The surface our binder covers lies on YciH, the stress response translation initiation inhibitor of Gammaproteobacteria. It consists of a short helix near the N-terminus and neighbouring loops, rich in leucine and proline, with an arginine on an adjoining strand. Every structure and binding effect we will see is computed rather than measured.

Here is the target: MKPSSPLARSLPVRVGRETKGRGGKGVTLVTGLPLAPAQLEELARRFKRRCGSGGTVRGNTIEIQGDHRDELVAELIALGYAAKRSGG

And here is our starting design, a helical minibinder: SSKFFEYAKDLIMEFAEILKNMGVPDVEPLLRLLRKAGSIDELLKVLIMLVKKGKDKEDVKDILETIIKFLKKFDSPEARYFIRKIEEMIKALD

Folding the sequences together gives this model.
Amino acid sequence: MKPSSPLARSLPVRVGRETKGRGGKGVTLVTGLPLAPAQLEELARRFKRRCGSGGTVRGNTIEIQGDHRDELVAELIALGYAAKRSGG
Amino acid sequence: SSKFFEYAKDLIMEFAEILKNMGVPDVEPLLRLLRKAGSIDELLKVLIMLVKKGKDKEDVKDILETIIKFLKKFDSPEARYFIRKIEEMIKALD
């Protein structure tokens, strides 16, 4: 799903990683998406398929197992979002 | 100017549409108020209502900061006034 407007296209979408309490590989976190819950679930399914990993939606955050930051930034940019890596 | 006013109005309507798409309830009445707004102060009144409807203040802050970036292409007293009022709203979220 693409951003619906110039403003939505310009909102910061952050792709980070969290390792504390997550096991050795950690998770990739996508935040800042201006999407409804159903759209977040659809996008999460797309990300899981692309990354070959498990994942879930928690609130307004998409969690994908492992470190897939660069791949998901590229996917989000291809969809039209202002995405960038956050954190380490 | 009337050019700045129409531009600002379109941005605030986009903000309302983003909240609606994210599942925030009761946004349509605010869209109706925006469509009939005839002044910068009327736009600001609706913007305040939209800010209060946002559940996540970091998301609302991101949206307001992005709106300011767009508005800064204008350099007029009207634009500076509107931007200052938005900056006040951002500060109030802290």

From the binder's first helix, Glu14 and Ile18 meet the target's Leu7, while Met22 rests on its Pro34 and Leu35. The fourth helix runs past the target's Pro6, Leu7, Ser10 and Leu11, and its Asp62 forms a salt bridge with target Arg14. Mutations always refer to the binder, and the residues they touch belong to the target.

We begin with E14H, F15P and I67F. Glu14 packs on Ser5 and Leu7 and hydrogen-bonds to the Leu7 backbone; Phe15 grazes Leu7, and Ile67 packs against it. This variant's predicted affinity sinks far below that of the starting design. No reliable pose emerges, perhaps because proline disrupts the first helix.

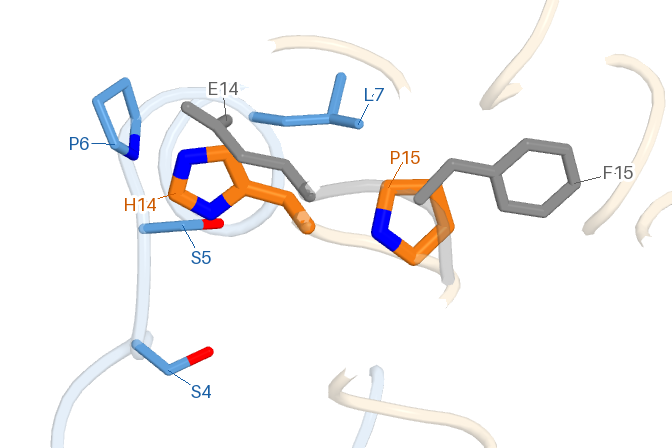
E14H and F15P overlaid on the earlier pose near target Ser5 and Leu7, with old side chains gray, new ones orange and target residues blue. Throughout, dashed lines are the polar contacts of just the one model drawn; the description keeps to bonds found in a majority of the models.

Next come I18V, D59H, I63P and F70S. Ile18 covers Leu7 and Ala8, Asp59 brushes Gly32 and Asn60, Ile63 meets Leu11, and Phe70 covers Pro6, Leu7 and Ser10. Upon these mutations, the complex is predicted to form far less readily. Its arrangement is uncertain; lost hydrophobic surface and another helical proline are plausible causes.

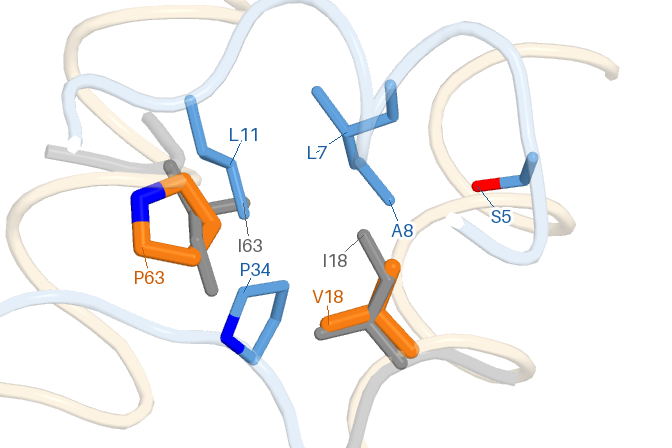
I18V and I63P beside target Leu7, Ala8 and Leu11.

Now take E14H, D62W and T66Q. Besides Glu14, these replace Asp62, which touches Pro12 and pairs with Arg14, and Thr66, which lies on Leu7, Ser10 and Leu11. The modelled binder appears to hold the target far less tightly. There is no trustworthy pose, but tryptophan cannot supply the salt bridge, which may contribute.

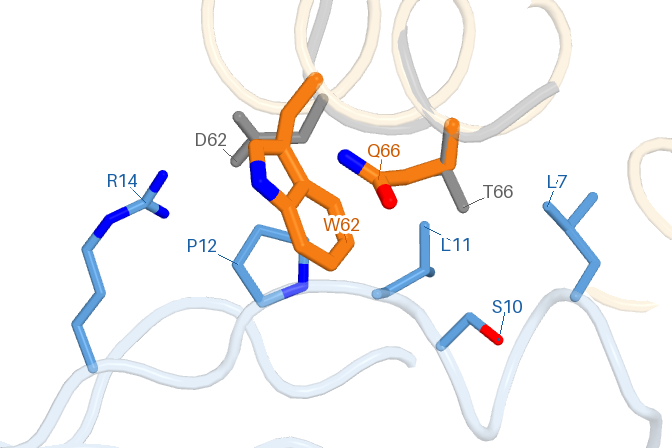
D62W and T66Q overlaid on the earlier pose near target Leu11, Pro12 and Arg14.

Of S2R, P25K, L33E and F70E, only the last alters a steady contact, that of Phe70 with Pro6, Leu7 and Ser10. Assuming the binder acquires these, we expect a much less stable complex. Glu70 only skims Pro6 and Ser10, and Met22 loses Pro34, although Glu14 gains hydrogen bonds. A carboxylate is probably a poor cover for this largely nonpolar patch.

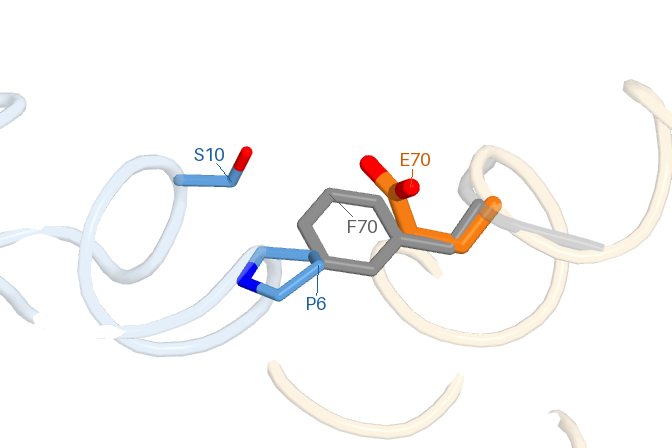
F70E near target Pro6 and Ser10, with the old binder overlaid on the new pose.

Consider N21Q with E58Q. Asn21 makes a backbone-to-backbone hydrogen bond with Ala36, and Glu58 has no lasting contact. The variant's computed affinity rises above that of the starting design. Gln21 keeps that bond and adds one to Ser4, while Gln58 grazes Arg14. Glutamine's longer reach at 21 may help, though the pair is not tested separately. We carry both forward.

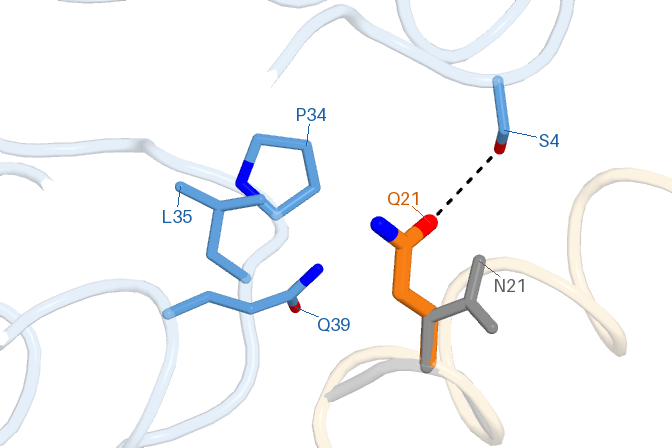
N21Q beside target Ser4, Pro34 and Leu35.

On that background, E14I and I18L change residues packed on Leu7 and, respectively, Ser5 and Ala8. The complex is predicted to form much less readily, and no dependable pose is found. Isoleucine cannot make the glutamate's side-chain hydrogen bond, and leucine's different branching may fit poorly.

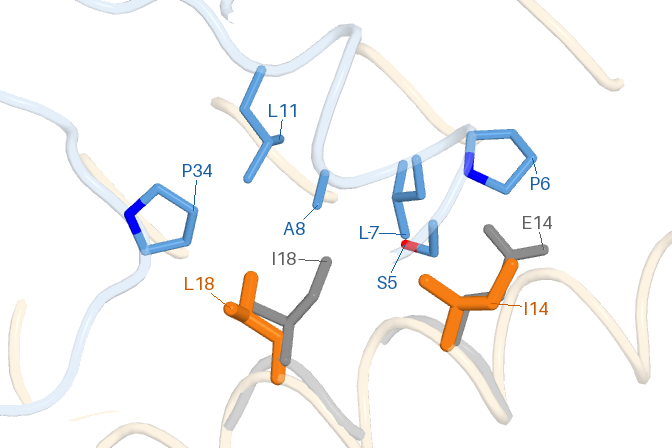
E14I and I18L overlaid on the earlier pose near target Ser5, Leu7 and Ala8.

I18Y and Q21Y replace the isoleucine on Leu7 and Ala8 and the glutamine bonded to Ser4 and Ala36. With these, the binder appears in the model to bind far more weakly. Its placement is unresolved, so crowding by the rings is only a guess.

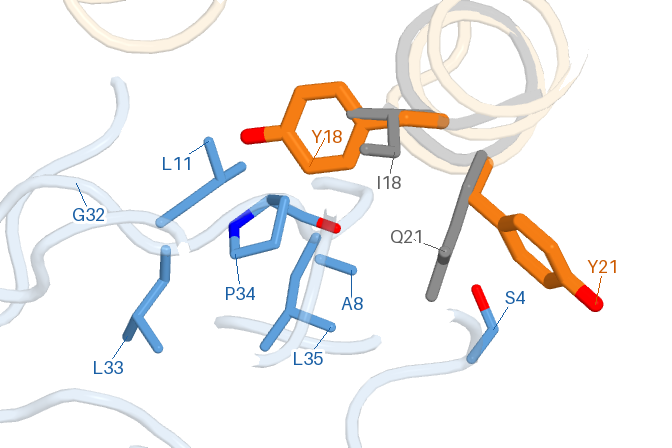
I18Y and Q21Y overlaid on the earlier pose near target Ser4, Ala8 and Pro34.

I63F, I67V and F70V alter the fourth helix, where Ile63 meets Leu11, Ile67 meets Leu7, and Phe70 now covers Pro6 and Ser10. Given these, the predicted complex is much less stable. Phe63 lies on Leu7 instead of Leu11, Val67 loses contact, and Val70 just brushes Ser10. The valines seem too short here.

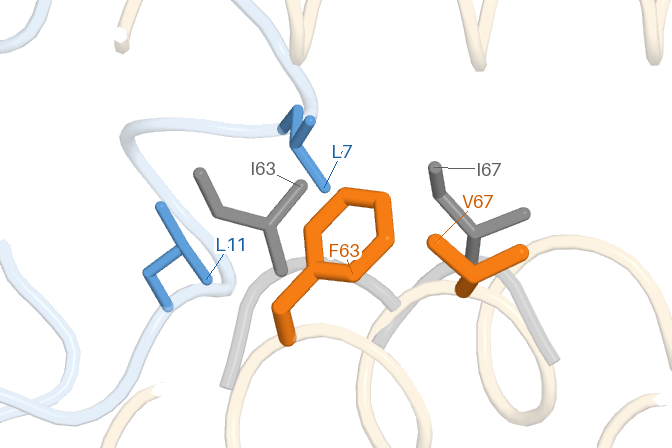
I63F and I67V beside target Leu7 and Leu11.

E14Y and I67L replace the glutamate bonded to the Leu7 backbone and the isoleucine packed on that same leucine. Predicted affinity falls below the best design so far. Leu67 still meets Leu7, and Tyr14 spreads over Ser5, Pro6 and Leu7, but the hydrogen bond is gone. Extra packing apparently does not replace it.

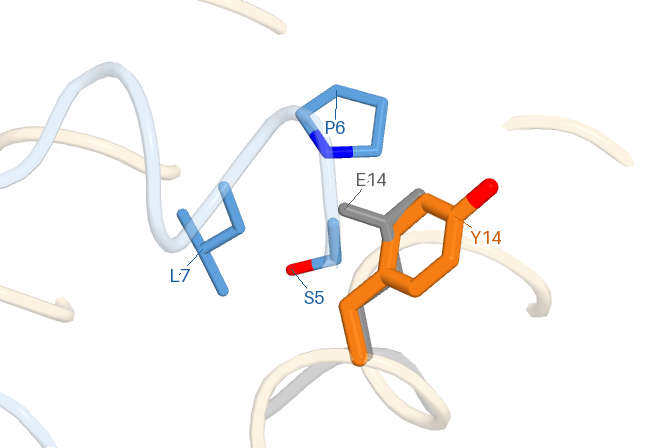
E14Y beside target Ser5, Pro6 and Leu7.

Now we try L31K, D59F and T66V. The binder's Leu31 has no steady contact, Asp59 skims Gly32 and Asn60, and Thr66 rests on Leu7, Ser10 and Leu11. Upon these mutations, the complex is predicted to form more readily. Phe59 packs on Leu11, Gly32 and Pro34, Val66 keeps the threonine's partners, and Lys31 stays clear. Nonpolar groups replacing polar ones against a greasy surface is the likely explanation. We keep all three.

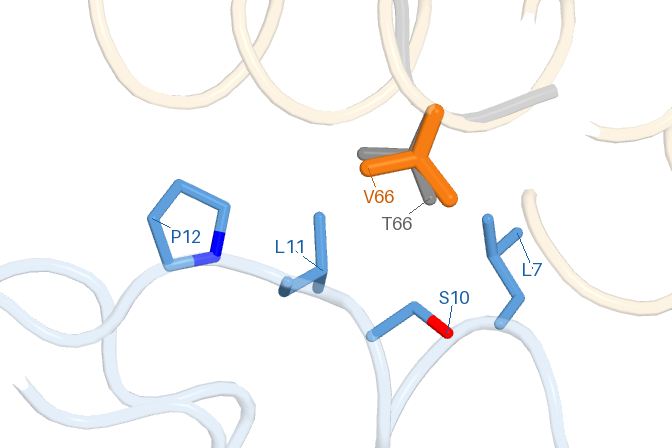
T66V beside target Leu7, Ser10 and Leu11.

E14A, I18V, F59Y and I63V change that new phenylalanine, along with Glu14 and Ile18 on Leu7 and Ile63 on Leu11. The modelled binder appears to grip far less tightly. Ala14 lacks the hydrogen bond, Val18 makes only glancing contact, and Tyr59 retains just Gly32, while Val63 still meets Leu11. Ile67 also loses Leu7, so the damage is probably shared.

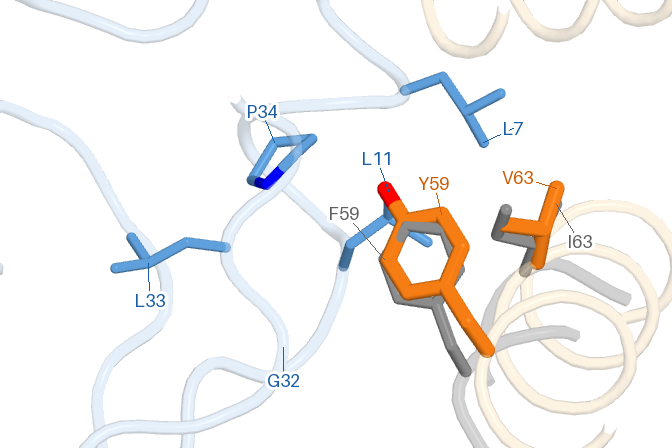
F59Y and I63V beside target Leu11, Gly32 and Pro34.

Next are S2R, E6R, D10T and I63V. The first three sites have no steady contact, and Ile63 packs on Leu11. Assuming the binder acquires these, we expect a more stable complex. Val63 touches both Leu7 and Leu11, perhaps allowing a closer fit. The others remain off the interface, so contacts cannot explain any part they play. All four go forward.

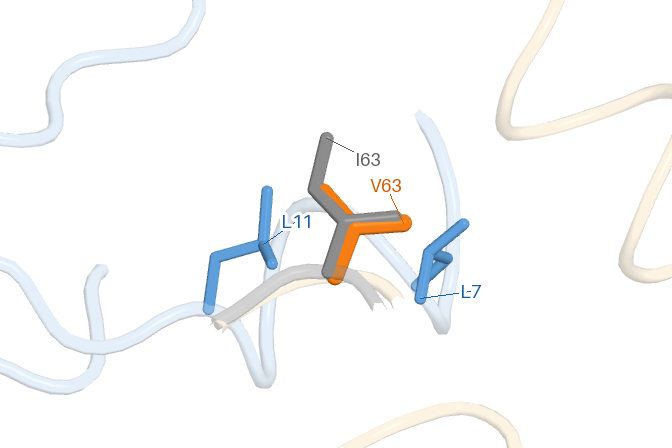
I63V beside target Leu7 and Leu11.

I18N, Q21F and F59H replace Ile18 on Leu7 and Ala8, Phe59 on Leu11, Gly32 and Pro34, and Gln21, which by now only brushes Ser4, Leu35 and Ala36. Computed affinity drops far below the best design so far. All the new side chains touch only lightly, suggesting that polar groups at 18 and 59 cannot sustain the packing.

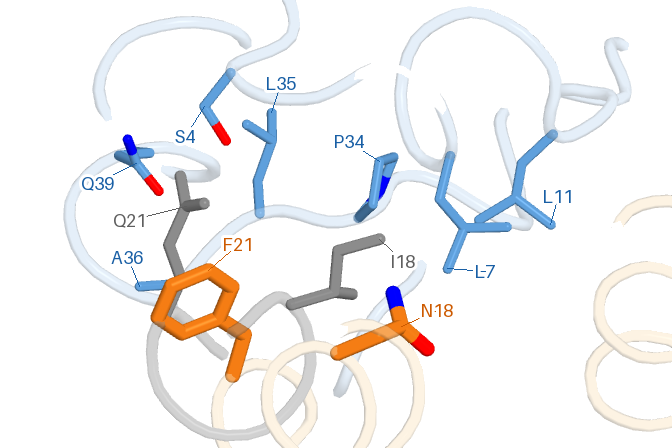
I18N and Q21F near target Leu7, Pro34 and Ala36.

F15I, F59R, V66D and I67E alter residues that all border Leu7 or Leu11, Phe15 only faintly. The complex is predicted to form far less readily, with no convincing pose. Burying charges against leucines would mean stripping away their water, a likely penalty.

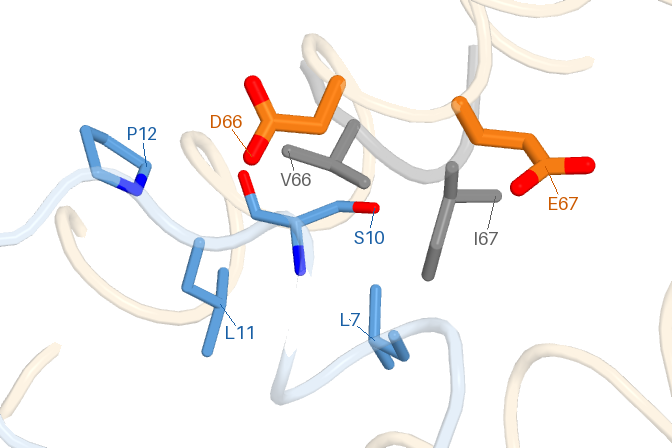
V66D and I67E overlaid on the earlier pose near target Leu7, Ser10 and Leu11.

I18Y and D62V remove the isoleucine on Leu7 and Ala8 and the aspartate paired with Arg14. With these, predicted binding is much weaker. The pose is again uncertain; bulk at 18, the missing salt bridge, or both could be responsible.

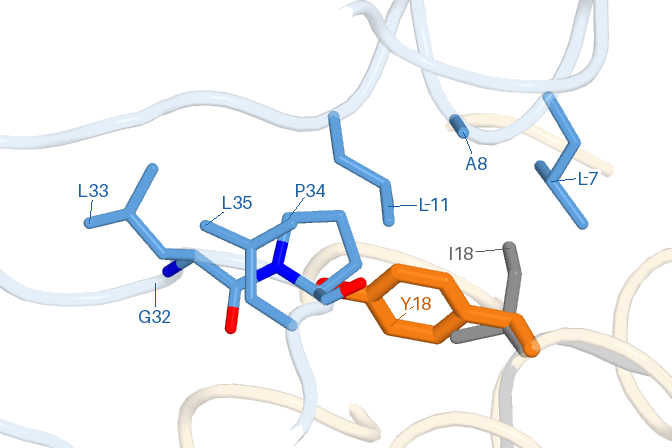
I18Y overlaid on the earlier pose near target Leu7, Ala8 and Pro34.

Take M22A, V66S and F70L. Met22 covers Pro34 and Leu35, Val66 covers Leu7, Ser10 and Leu11, and Phe70 now rests on Pro6 alone. Given these mutations, the modelled complex is far less stable. Ala22 loses contact, Leu70 shifts to Leu7, and Ser66 hydrogen-bonds to the Ser10 backbone but leaves both leucines. That bond seems poor compensation for the lost packing.

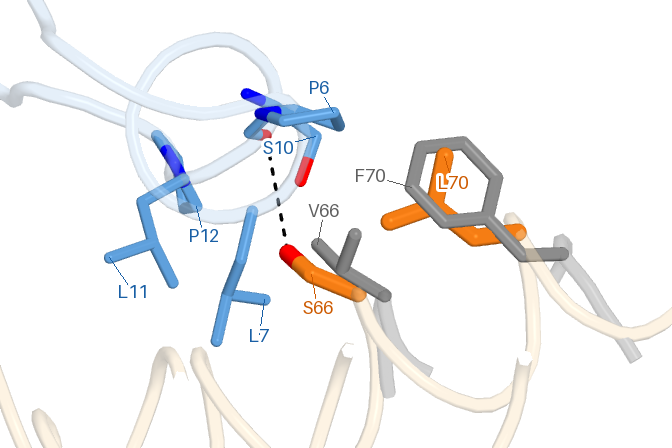
V66S and F70L beside target Pro6, Leu7 and Ser10.

Q21H, V63L, V66F and F70Y change the lightly touching Gln21, the valines on Leu7 and Leu11, and the ring on Pro6. Predicted affinity sinks far below the best design so far. His21 bonds to Gln39, Tyr70 bonds to Ser10, and Leu63 keeps both leucines. But Phe66 trades them for Pro12, and Glu14 loses its hydrogen bond, so the added bulk may displace the binder.

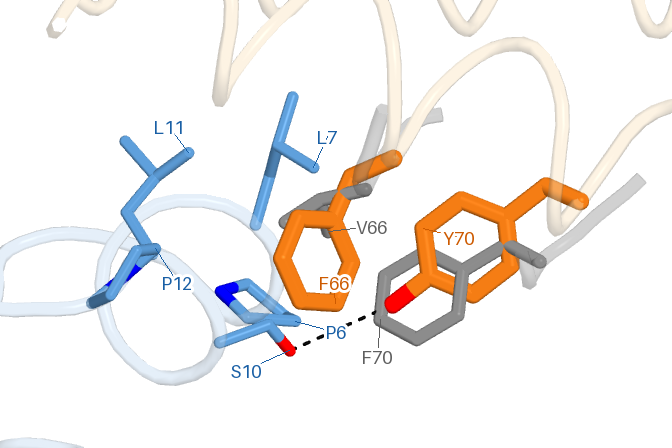
V66F and F70Y near target Leu7, Ser10 and Pro12.

Now consider L11E, Q21M, M22S and I67V. The binder's Leu11 grazes Leu7, Gln21 skims Ala36, Met22 covers Pro34 and Leu35, and Ile67 packs on Leu7. The complex is expected to form much less readily. Met21 makes a backbone bond with Ala36, but Glu11, Ser22 and Val67 hardly touch the target, and Glu14 bonds to Ser5 instead of Leu7. Shortening 22 and 67 probably loosens the fit.

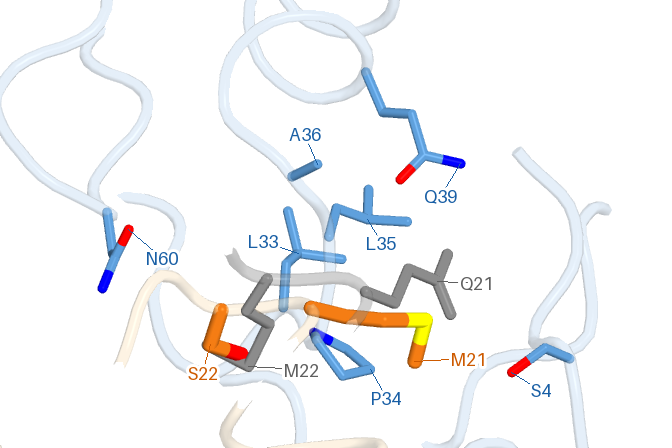
Q21M and M22S near target Pro34, Leu35 and Ala36.

Q21S, V63Q and F70M replace Gln21 beside Ala36, Val63 on Leu7 and Leu11, and Phe70 on Pro6. The modelled binder appears to hold less tightly. Ser21 touches lightly and Met70 keeps Pro6, but Gln63 retains only Leu11, and its polar amide likely suits that spot poorly.

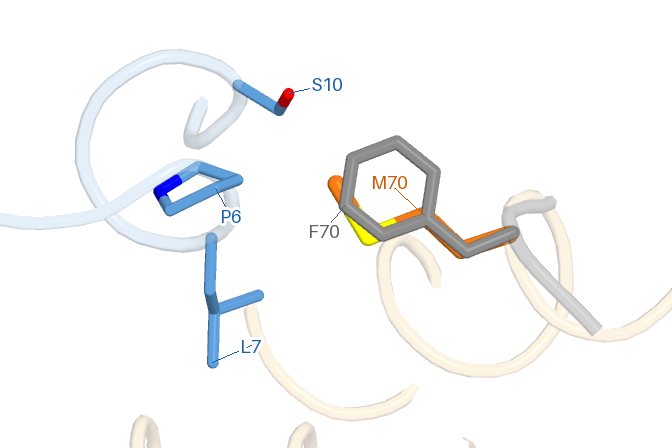
F70M beside target Pro6, Leu7 and Ser10.

Our overall best therefore combines N21Q and E58Q; L31K, D59F and T66V; and S2R, E6R, D10T and I63V. It has a confidently modelled interface and is predicted to bind far better than the start.

Here is its sequence: SRKFFRYAKTLIMEFAEILKQMGVPDVEPLKRLLRKAGSIDELLKVLIMLVKKGKDKQFVKDVLEVIIKFLKKFDSPEARYFIRKIEEMIKALD

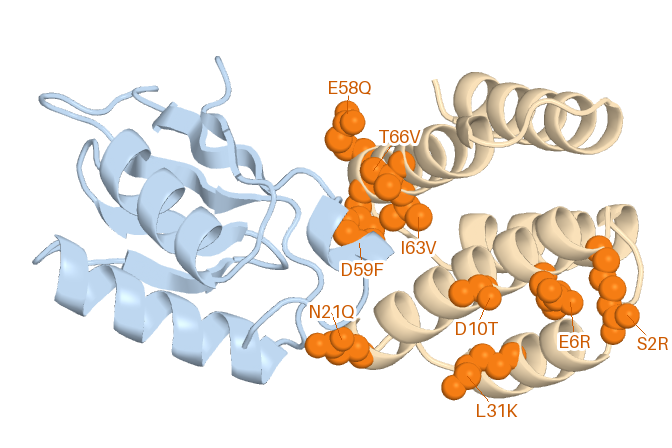
The final complex, with the target pale blue, the binder pale orange and side chains that differ from the start as orange spheres.

So what does this target want? Because mutations came in groups, each preference is an inference. The predictions favor a snug hydrophobic cover for the target's Leu7 and Leu11, built from the binder's Ile18, Val63, Val66 and Ile67. They favor Phe59 bridging Leu11 and Pro34, a long nonpolar Met22 on Pro34 and Leu35, and Phe70 over Pro6. Around this, they favor Glu14 bonded to the Leu7 backbone and Asp62 paired with Arg14. They disfavor prolines in the contacting helices, charged or polar groups on the hydrophobic patch, rings at 18 or 66, and shorter side chains at 18, 22 or 67.